Substitutions in an antibody Fv against a heavy metal transporter

A loop cysteine, set between a threonine and a pair of glycines at the start of a helix, was the most distinctive residue of the site. The target was a heavy metal transporter from Pseudomonadota, possibly a single domain of it, and the binder was an antibody Fv. All structures were modeled, and every effect on binding is a computed estimate that no experiment has tested.

Target: MFTLKVSGMTCGGCINAVTRAIQAQDSQAQVQVDLATQLVNLETRLSPELAAQLITDAGFPVSQ

Starting Fv: VH: QVQLVQSGAEVKKPGASVKVSCKAFGYTFTDHVMHWVRQAPGQGLEWVGQILPIDGDTRYAQKFQGRVTMTRDTSISTAYMELSRLRSDDTAVYYCARANISLNLALDSWGQGTMVTVSS VL: DIQMTQSPSSVSASVGDRVTIACQASQYVDNFLNWYQQRPGKAPQLLIYKVSSLHSGVPSRFSGSGSGTDFTLTINSLQPEDFATYYCQQAWDAPFTFGGGTKLEIK

Computed backbone of the complex, before any changes:
């Protein structure tokens, strides 16, 4: 389990977009998006680096 | 107490530009999204766009794309909206409003509005 | 773009009446549906967020319901201060569009 700081999540549909970006590569991933903190909590077999790249490619820049 | 204070009314000629400011008080400016919404006389609310103050990322309604620029200065907790190539149907009250991320992105605080009048 | 359709566009009612305002989204918006009250000459104010959650200070005679695409604002036992224009808004996807408004007038 790890957490990413993400920016640009300013819509209700952003939760779904981030979730879909991860679950396309790991269908068993648990994705929790917190719009208030701009944090994404992940339980996944994906590395933090790959998860960050997938979310960034979906349009949501990842920091730290 | 959250408060948004906007710059004063503007009268412009067609073809000119206008820049409206919105200063935020009572909260951490970079924690929430700032929206701009306009209302022509006797009409409903129309979303113009938004800016995320922490990084300056913007989204605009398509009808304003190419004419609107939203910026901010985080050092003075102020958002700006500039609208160019004004025409008479841009006459409206322009509001800034804070989208509260913890309240399902509801606009929980509104500025007092800035009347922009575009007339020959 | 998600179109938000409000009905009726206006309603005339008496103090003590129950008023219902409908809002329909052209696409699914989950629970990202908010309601605003605007009194003449004033900025809008948040009334209800997340379909049914009352904003701080909003009287319990206001309630919201619905899901997905179909939403309702209800005012039970209308009071004189409730005569205003009401707007729904979706916060699901940009542009974050508003309904056309419902003007509530005293009979």

The prefixes H: and L: mark the binder's heavy and light chains, each numbered sequentially, and target residues carry no prefix. Each variant was made from and compared with the reference, the best design up to that point.

The first substitution was L:Ala94 to Ile in CDR-L3. The alanine had no assignable contacts, because the starting Fv could not be placed reliably on the target. The variant ranked higher and became the reference. It adopted a defined pose with the isoleucine against Thr10, suggesting that the longer side chain supplied a nonpolar foothold.

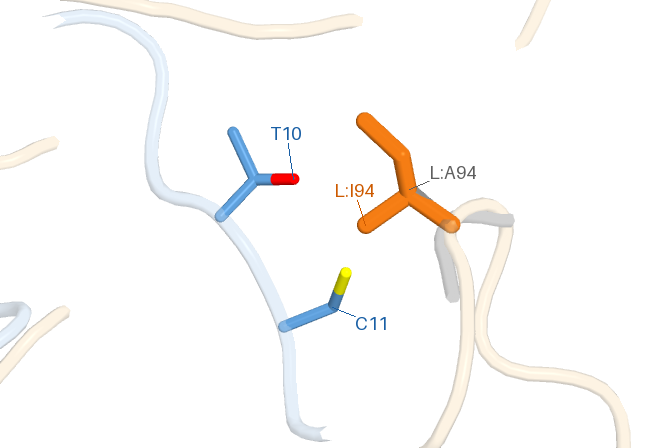
L:Ala94 to Ile near Thr10 and Cys11, with the old binder laid onto the new pose, the old side chain gray, the new one orange and target residues blue. The close-ups each come from a single predicted structure, whose polar contacts are dashed; the text counts only contacts that most of the models share.

H:Val33 to Ser changed a CDR-H1 residue that rested on Ala36. The predicted loss was large, and valine stayed. The model no longer settled on a pose, probably because a small hydroxyl side chain could not replace valine's nonpolar packing.

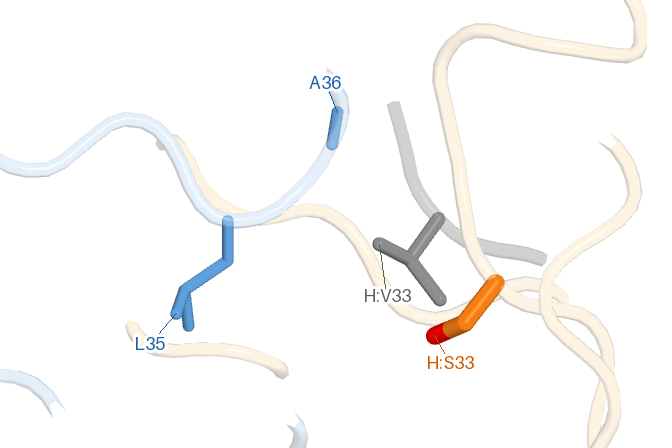
H:Val33 to Ser, with Leu35 and Ala36.

The next variant combined L:Phe32 to Tyr in CDR-L1 with L:Asp93 to Lys in CDR-L3. The phenylalanine lay on Gly12, while the aspartate only grazed Cys11. Together they were predicted to be harmless, but were not adopted. Both contacts persisted, so the added hydroxyl and reversed charge apparently mattered little in combination.

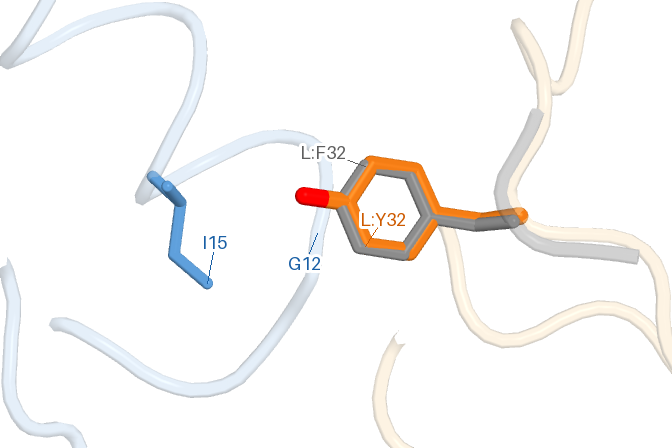
L:Phe32 to Tyr, with Gly12 and Ile15.

In CDR-H3, H:Ile101 to Phe replaced a side chain lying against Ile15 and Asp34. Predicted affinity decreased, and the reference stood. The ring touched Ala36 instead, perhaps because it could not fit where isoleucine had sat.

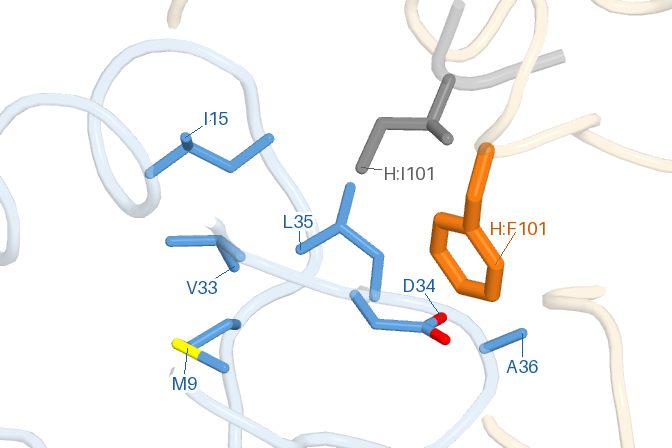
H:Ile101 to Phe, with Met9, Ile15 and Val33 through Ala36.

H:Ile101 to Trp put a still larger ring in place of the same neighbor of Ile15 and Asp34. This variant ranked lower and was set aside. Tryptophan traded those contacts for Leu35, again suggesting a poor fit for bulky aromatics.

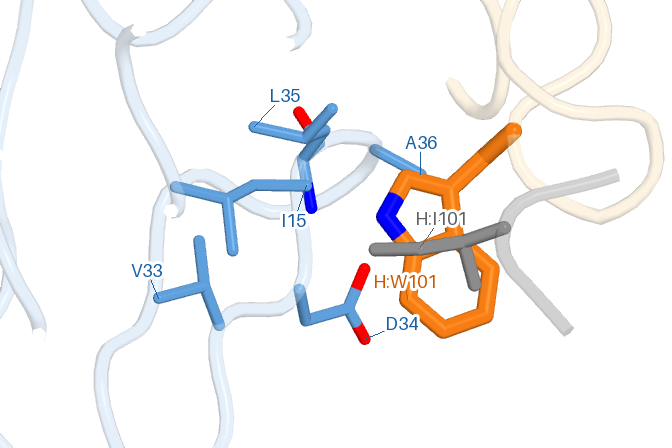
H:Ile101 to Trp, with Ile15 and Val33 through Ala36.

L:Trp92 to Gln and L:Ile94 to Pro were made together in CDR-L3. The tryptophan covered Gly12, Gly13 and Asn16 and shared a main-chain hydrogen bond with Gly13, while the isoleucine touched Thr10. The pair was predicted to impair binding severely and was dropped. No reliable pose remained. Either the lost aromatic surface or proline's constraint on the loop could have been responsible.

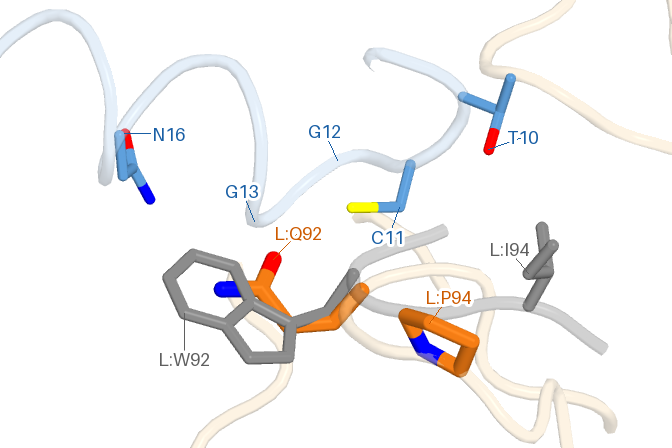
L:Trp92 to Gln and L:Ile94 to Pro, with Thr10 through Gly13 and Asn16.

L:Phe32 to Trp enlarged the ring over Gly12. A predicted gain made this variant the reference. Tryptophan kept that contact, reached Ile15 and Asn16, and hydrogen-bonded to Asn16. Elsewhere, L:Asp30 also bonded to Asn16 and H:Leu52 met Ala36, while L:Trp92 left Gly12. Glycine leaves the helix backbone exposed, which probably suited a broad, flat ring carrying its own hydrogen-bond donor.

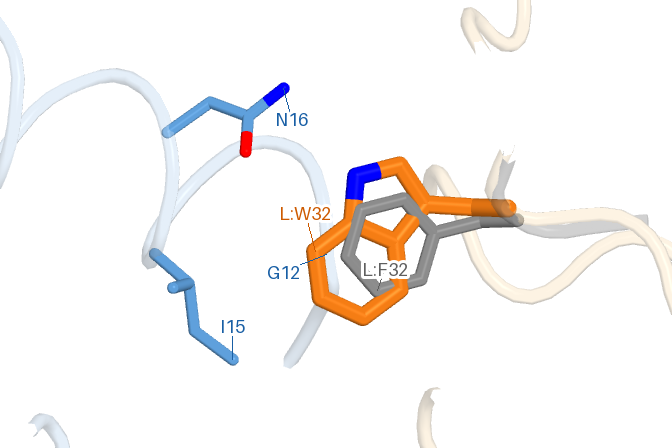
L:Phe32 to Trp, with Gly12, Ile15 and Asn16.

L:Asp93 to Asn and L:Phe96 to Gly altered two CDR-L3 neighbors of Cys11, which the aspartate brushed and the phenylalanine pressed against. The variant ranked far lower and was discarded. Asparagine kept the light touch, but glycine made no stable contact, and the pose shifted. H:Val33 moved from Leu35 and Ala36 to Thr10, H:Gln50 bonded to Thr10, and H:Ile101 met Ala36 as H:Leu52 left it. Removal of the ring was a plausible cause, although this pair did not isolate it.

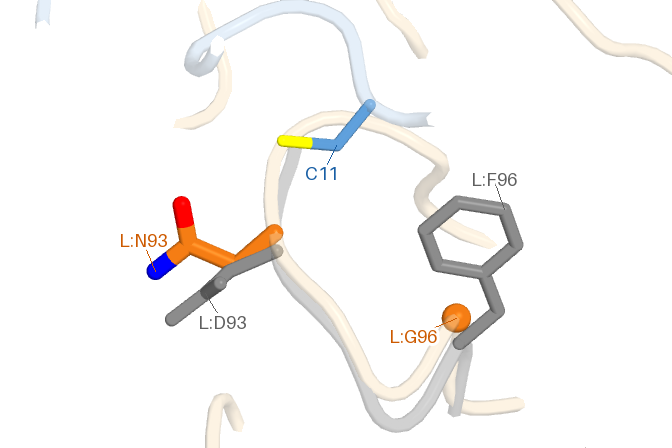
L:Asp93 to Asn and L:Phe96 to Gly near Cys11, with the old binder superimposed on the new pose.

L:Asp93 to Phe placed a ring at the position that barely reached Cys11. It was predicted to be harmful, so aspartate remained. Phenylalanine packed against both Cys11 and Gly13, and this added contact did not explain the result.

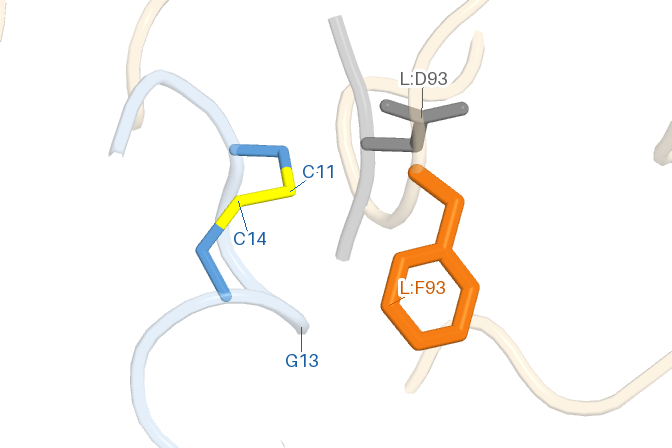
L:Asp93 to Phe, with Cys11, Gly13 and Cys14.

L:Trp92 to Tyr was then paired with L:Asp93 to Gly. The tryptophan lay on Gly13 and bonded to it through the backbone, and the aspartate still skimmed Cys11. Predicted affinity increased, and both substitutions entered the reference. The two positions kept their contacts, while L:Trp32 gained a hydrogen bond to the Gly12 backbone. A smaller ring or a more flexible loop may have let the light chain settle, but neither substitution could be credited alone.

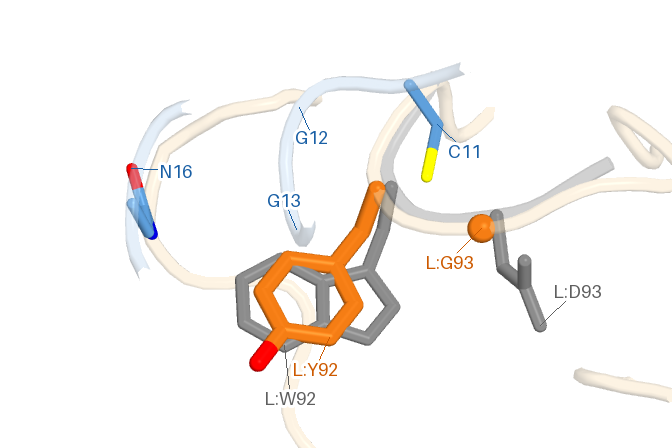
L:Trp92 to Tyr and L:Asp93 to Gly, with Cys11 through Gly13 and Asn16.

L:Phe96 to Thr exchanged the ring against Cys11 for a short, branched side chain. The result was a large predicted loss, and phenylalanine was retained. Threonine held no lasting contact, and the pose shifted. H:Val33 again left Leu35 and Ala36 for Thr10, where H:Gln50 and H:Leu52 also gained contact and H:Arg59 lost it. The similar movement with glycine and threonine suggested that the ring held the Fv in register.

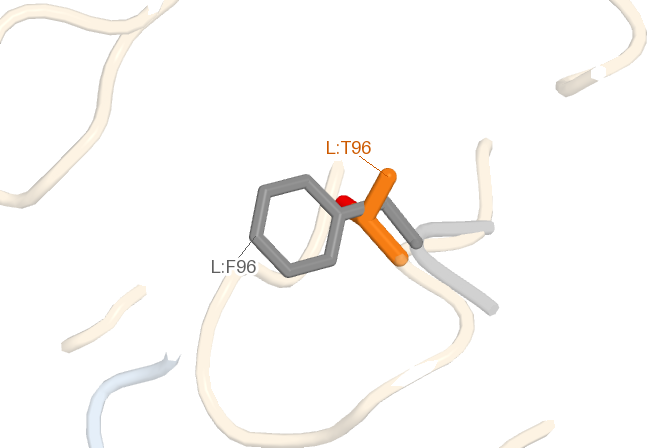
L:Phe96 to Thr, with the old binder superimposed on the new pose and no target residue near enough to draw.

L:Tyr92 to Met replaced the ring on Gly13 with a flexible thioether. The ranking was essentially unchanged, and tyrosine stayed. Methionine preserved both the packing and the main-chain hydrogen bond, so aromaticity seemed unnecessary here.

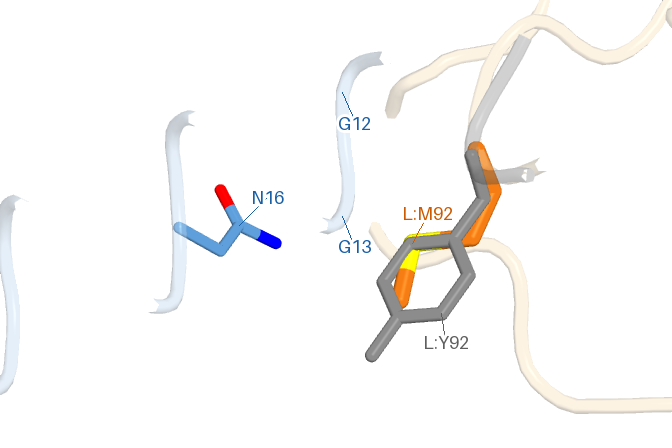
L:Tyr92 to Met, with Gly12, Gly13 and Asn16.

L:Tyr92 to Lys brought a positive charge to the same contact with Gly13. Predicted affinity decreased sharply, and the variant was rejected. The Fv could no longer be placed with confidence. Since the similarly flexible methionine was tolerated, the likely difficulty was burying a charge against the helix.

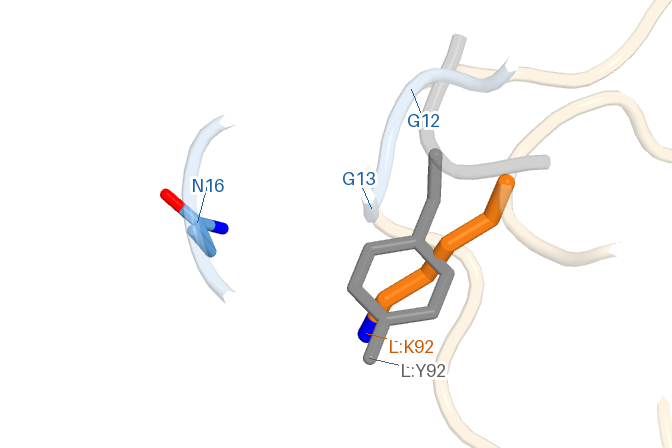
L:Tyr92 to Lys, with Gly12, Gly13 and Asn16.

In CDR-H2, H:Gln50 to His changed a residue in marginal contact with Thr10. It was predicted to be harmless but was not carried forward. Histidine packed against Thr10 while L:Phe96 lost its contact with Cys11, and the two effects may have canceled.

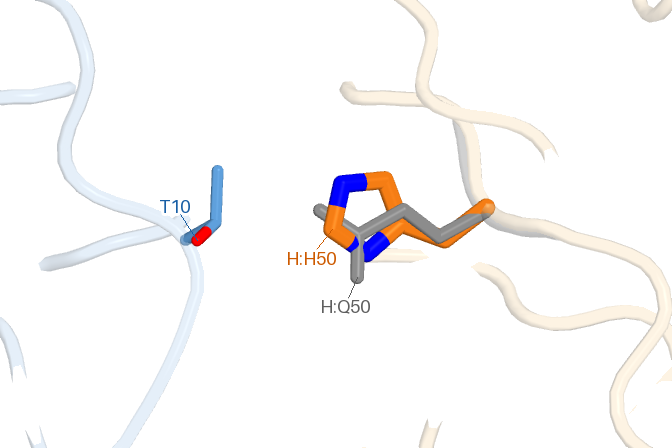
H:Gln50 to His, with Thr10.

H:Ile101 to Asn introduced an amide where isoleucine now only brushed Ile15, Val33 and Leu35 of the target. This substitution was predicted to improve binding greatly and joined the reference. Asparagine hydrogen-bonded to the backbone of Val33 and Leu35 and lay against Asp34, while H:Leu105 gained contact with Ile15. A compact amide can both donate and accept hydrogen bonds, and it probably satisfied backbone groups that isoleucine and the aromatic rings had not.

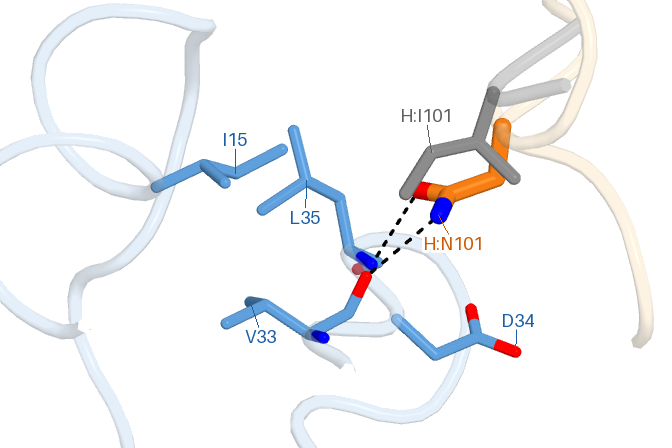
H:Ile101 to Asn, with Ile15, Val33, Asp34 and Leu35.

H:Thr30 to Arg lengthened a CDR-H1 residue at the fringe of Ala36 and Thr37. The variant ranked about level with the reference, which was kept. Arginine remained just as peripheral. H:Gln50 gained a hydrogen bond to the Thr10 backbone and H:Ile54 lost contact with Thr37, possibly an even exchange.

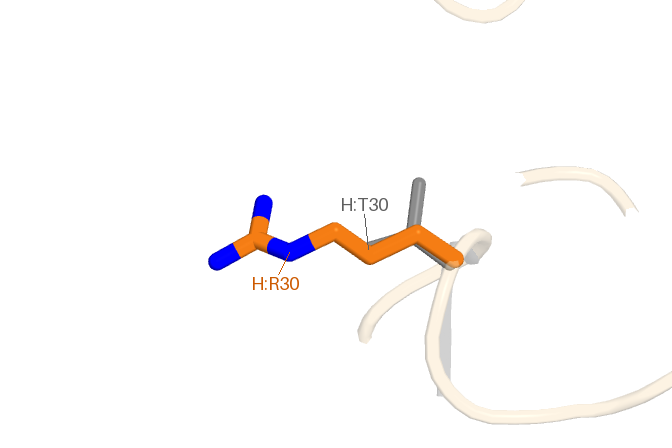
H:Thr30 to Arg, with no target residue near enough to draw.

The best design carried H:Ile101 to Asn, L:Phe32 to Trp, L:Trp92 to Tyr, L:Asp93 to Gly and L:Ala94 to Ile. It ranked far higher than the starting Fv, and its interface was modeled with confidence.

Final Fv: VH: QVQLVQSGAEVKKPGASVKVSCKAFGYTFTDHVMHWVRQAPGQGLEWVGQILPIDGDTRYAQKFQGRVTMTRDTSISTAYMELSRLRSDDTAVYYCARANNSLNLALDSWGQGTMVTVSS VL: DIQMTQSPSSVSASVGDRVTIACQASQYVDNWLNWYQQRPGKAPQLLIYKVSSLHSGVPSRFSGSGSGTDFTLTINSLQPEDFATYYCQQAYGIPFTFGGGTKLEIK

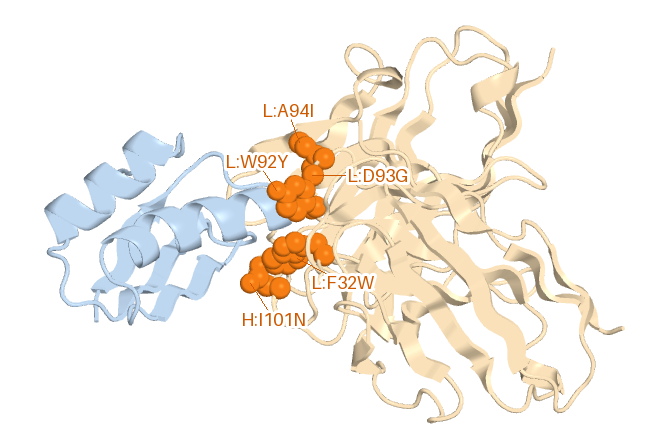
The final complex, with the target pale blue, the binder pale orange and side chains that differ from the start as orange spheres.

Around the target's cysteine loop and helix, the predictions favored broad, largely nonpolar side chains: isoleucine at L:94 on Thr10, phenylalanine at L:96 on Cys11, and tryptophan at L:32 across Gly12, Ile15 and Asn16. Tyrosine or methionine suited L:92, with glycine beside it in the best design. The backbones of L:Ala91 and L:Tyr92 added hydrogen bonds to Gly12 and Gly13, respectively, and L:Asp30 bonded to Asn16. Along the target's Val33 to Gln38 segment, the predictions favored a small amide at H:101 to pair with the backbone, surrounded by nonpolar packing from H:Val33, H:Leu52, H:Ile54 and H:Leu105. They disfavored aromatic rings at H:101, phenylalanine at L:93, lysine at L:92, serine at H:33 and small side chains at L:96.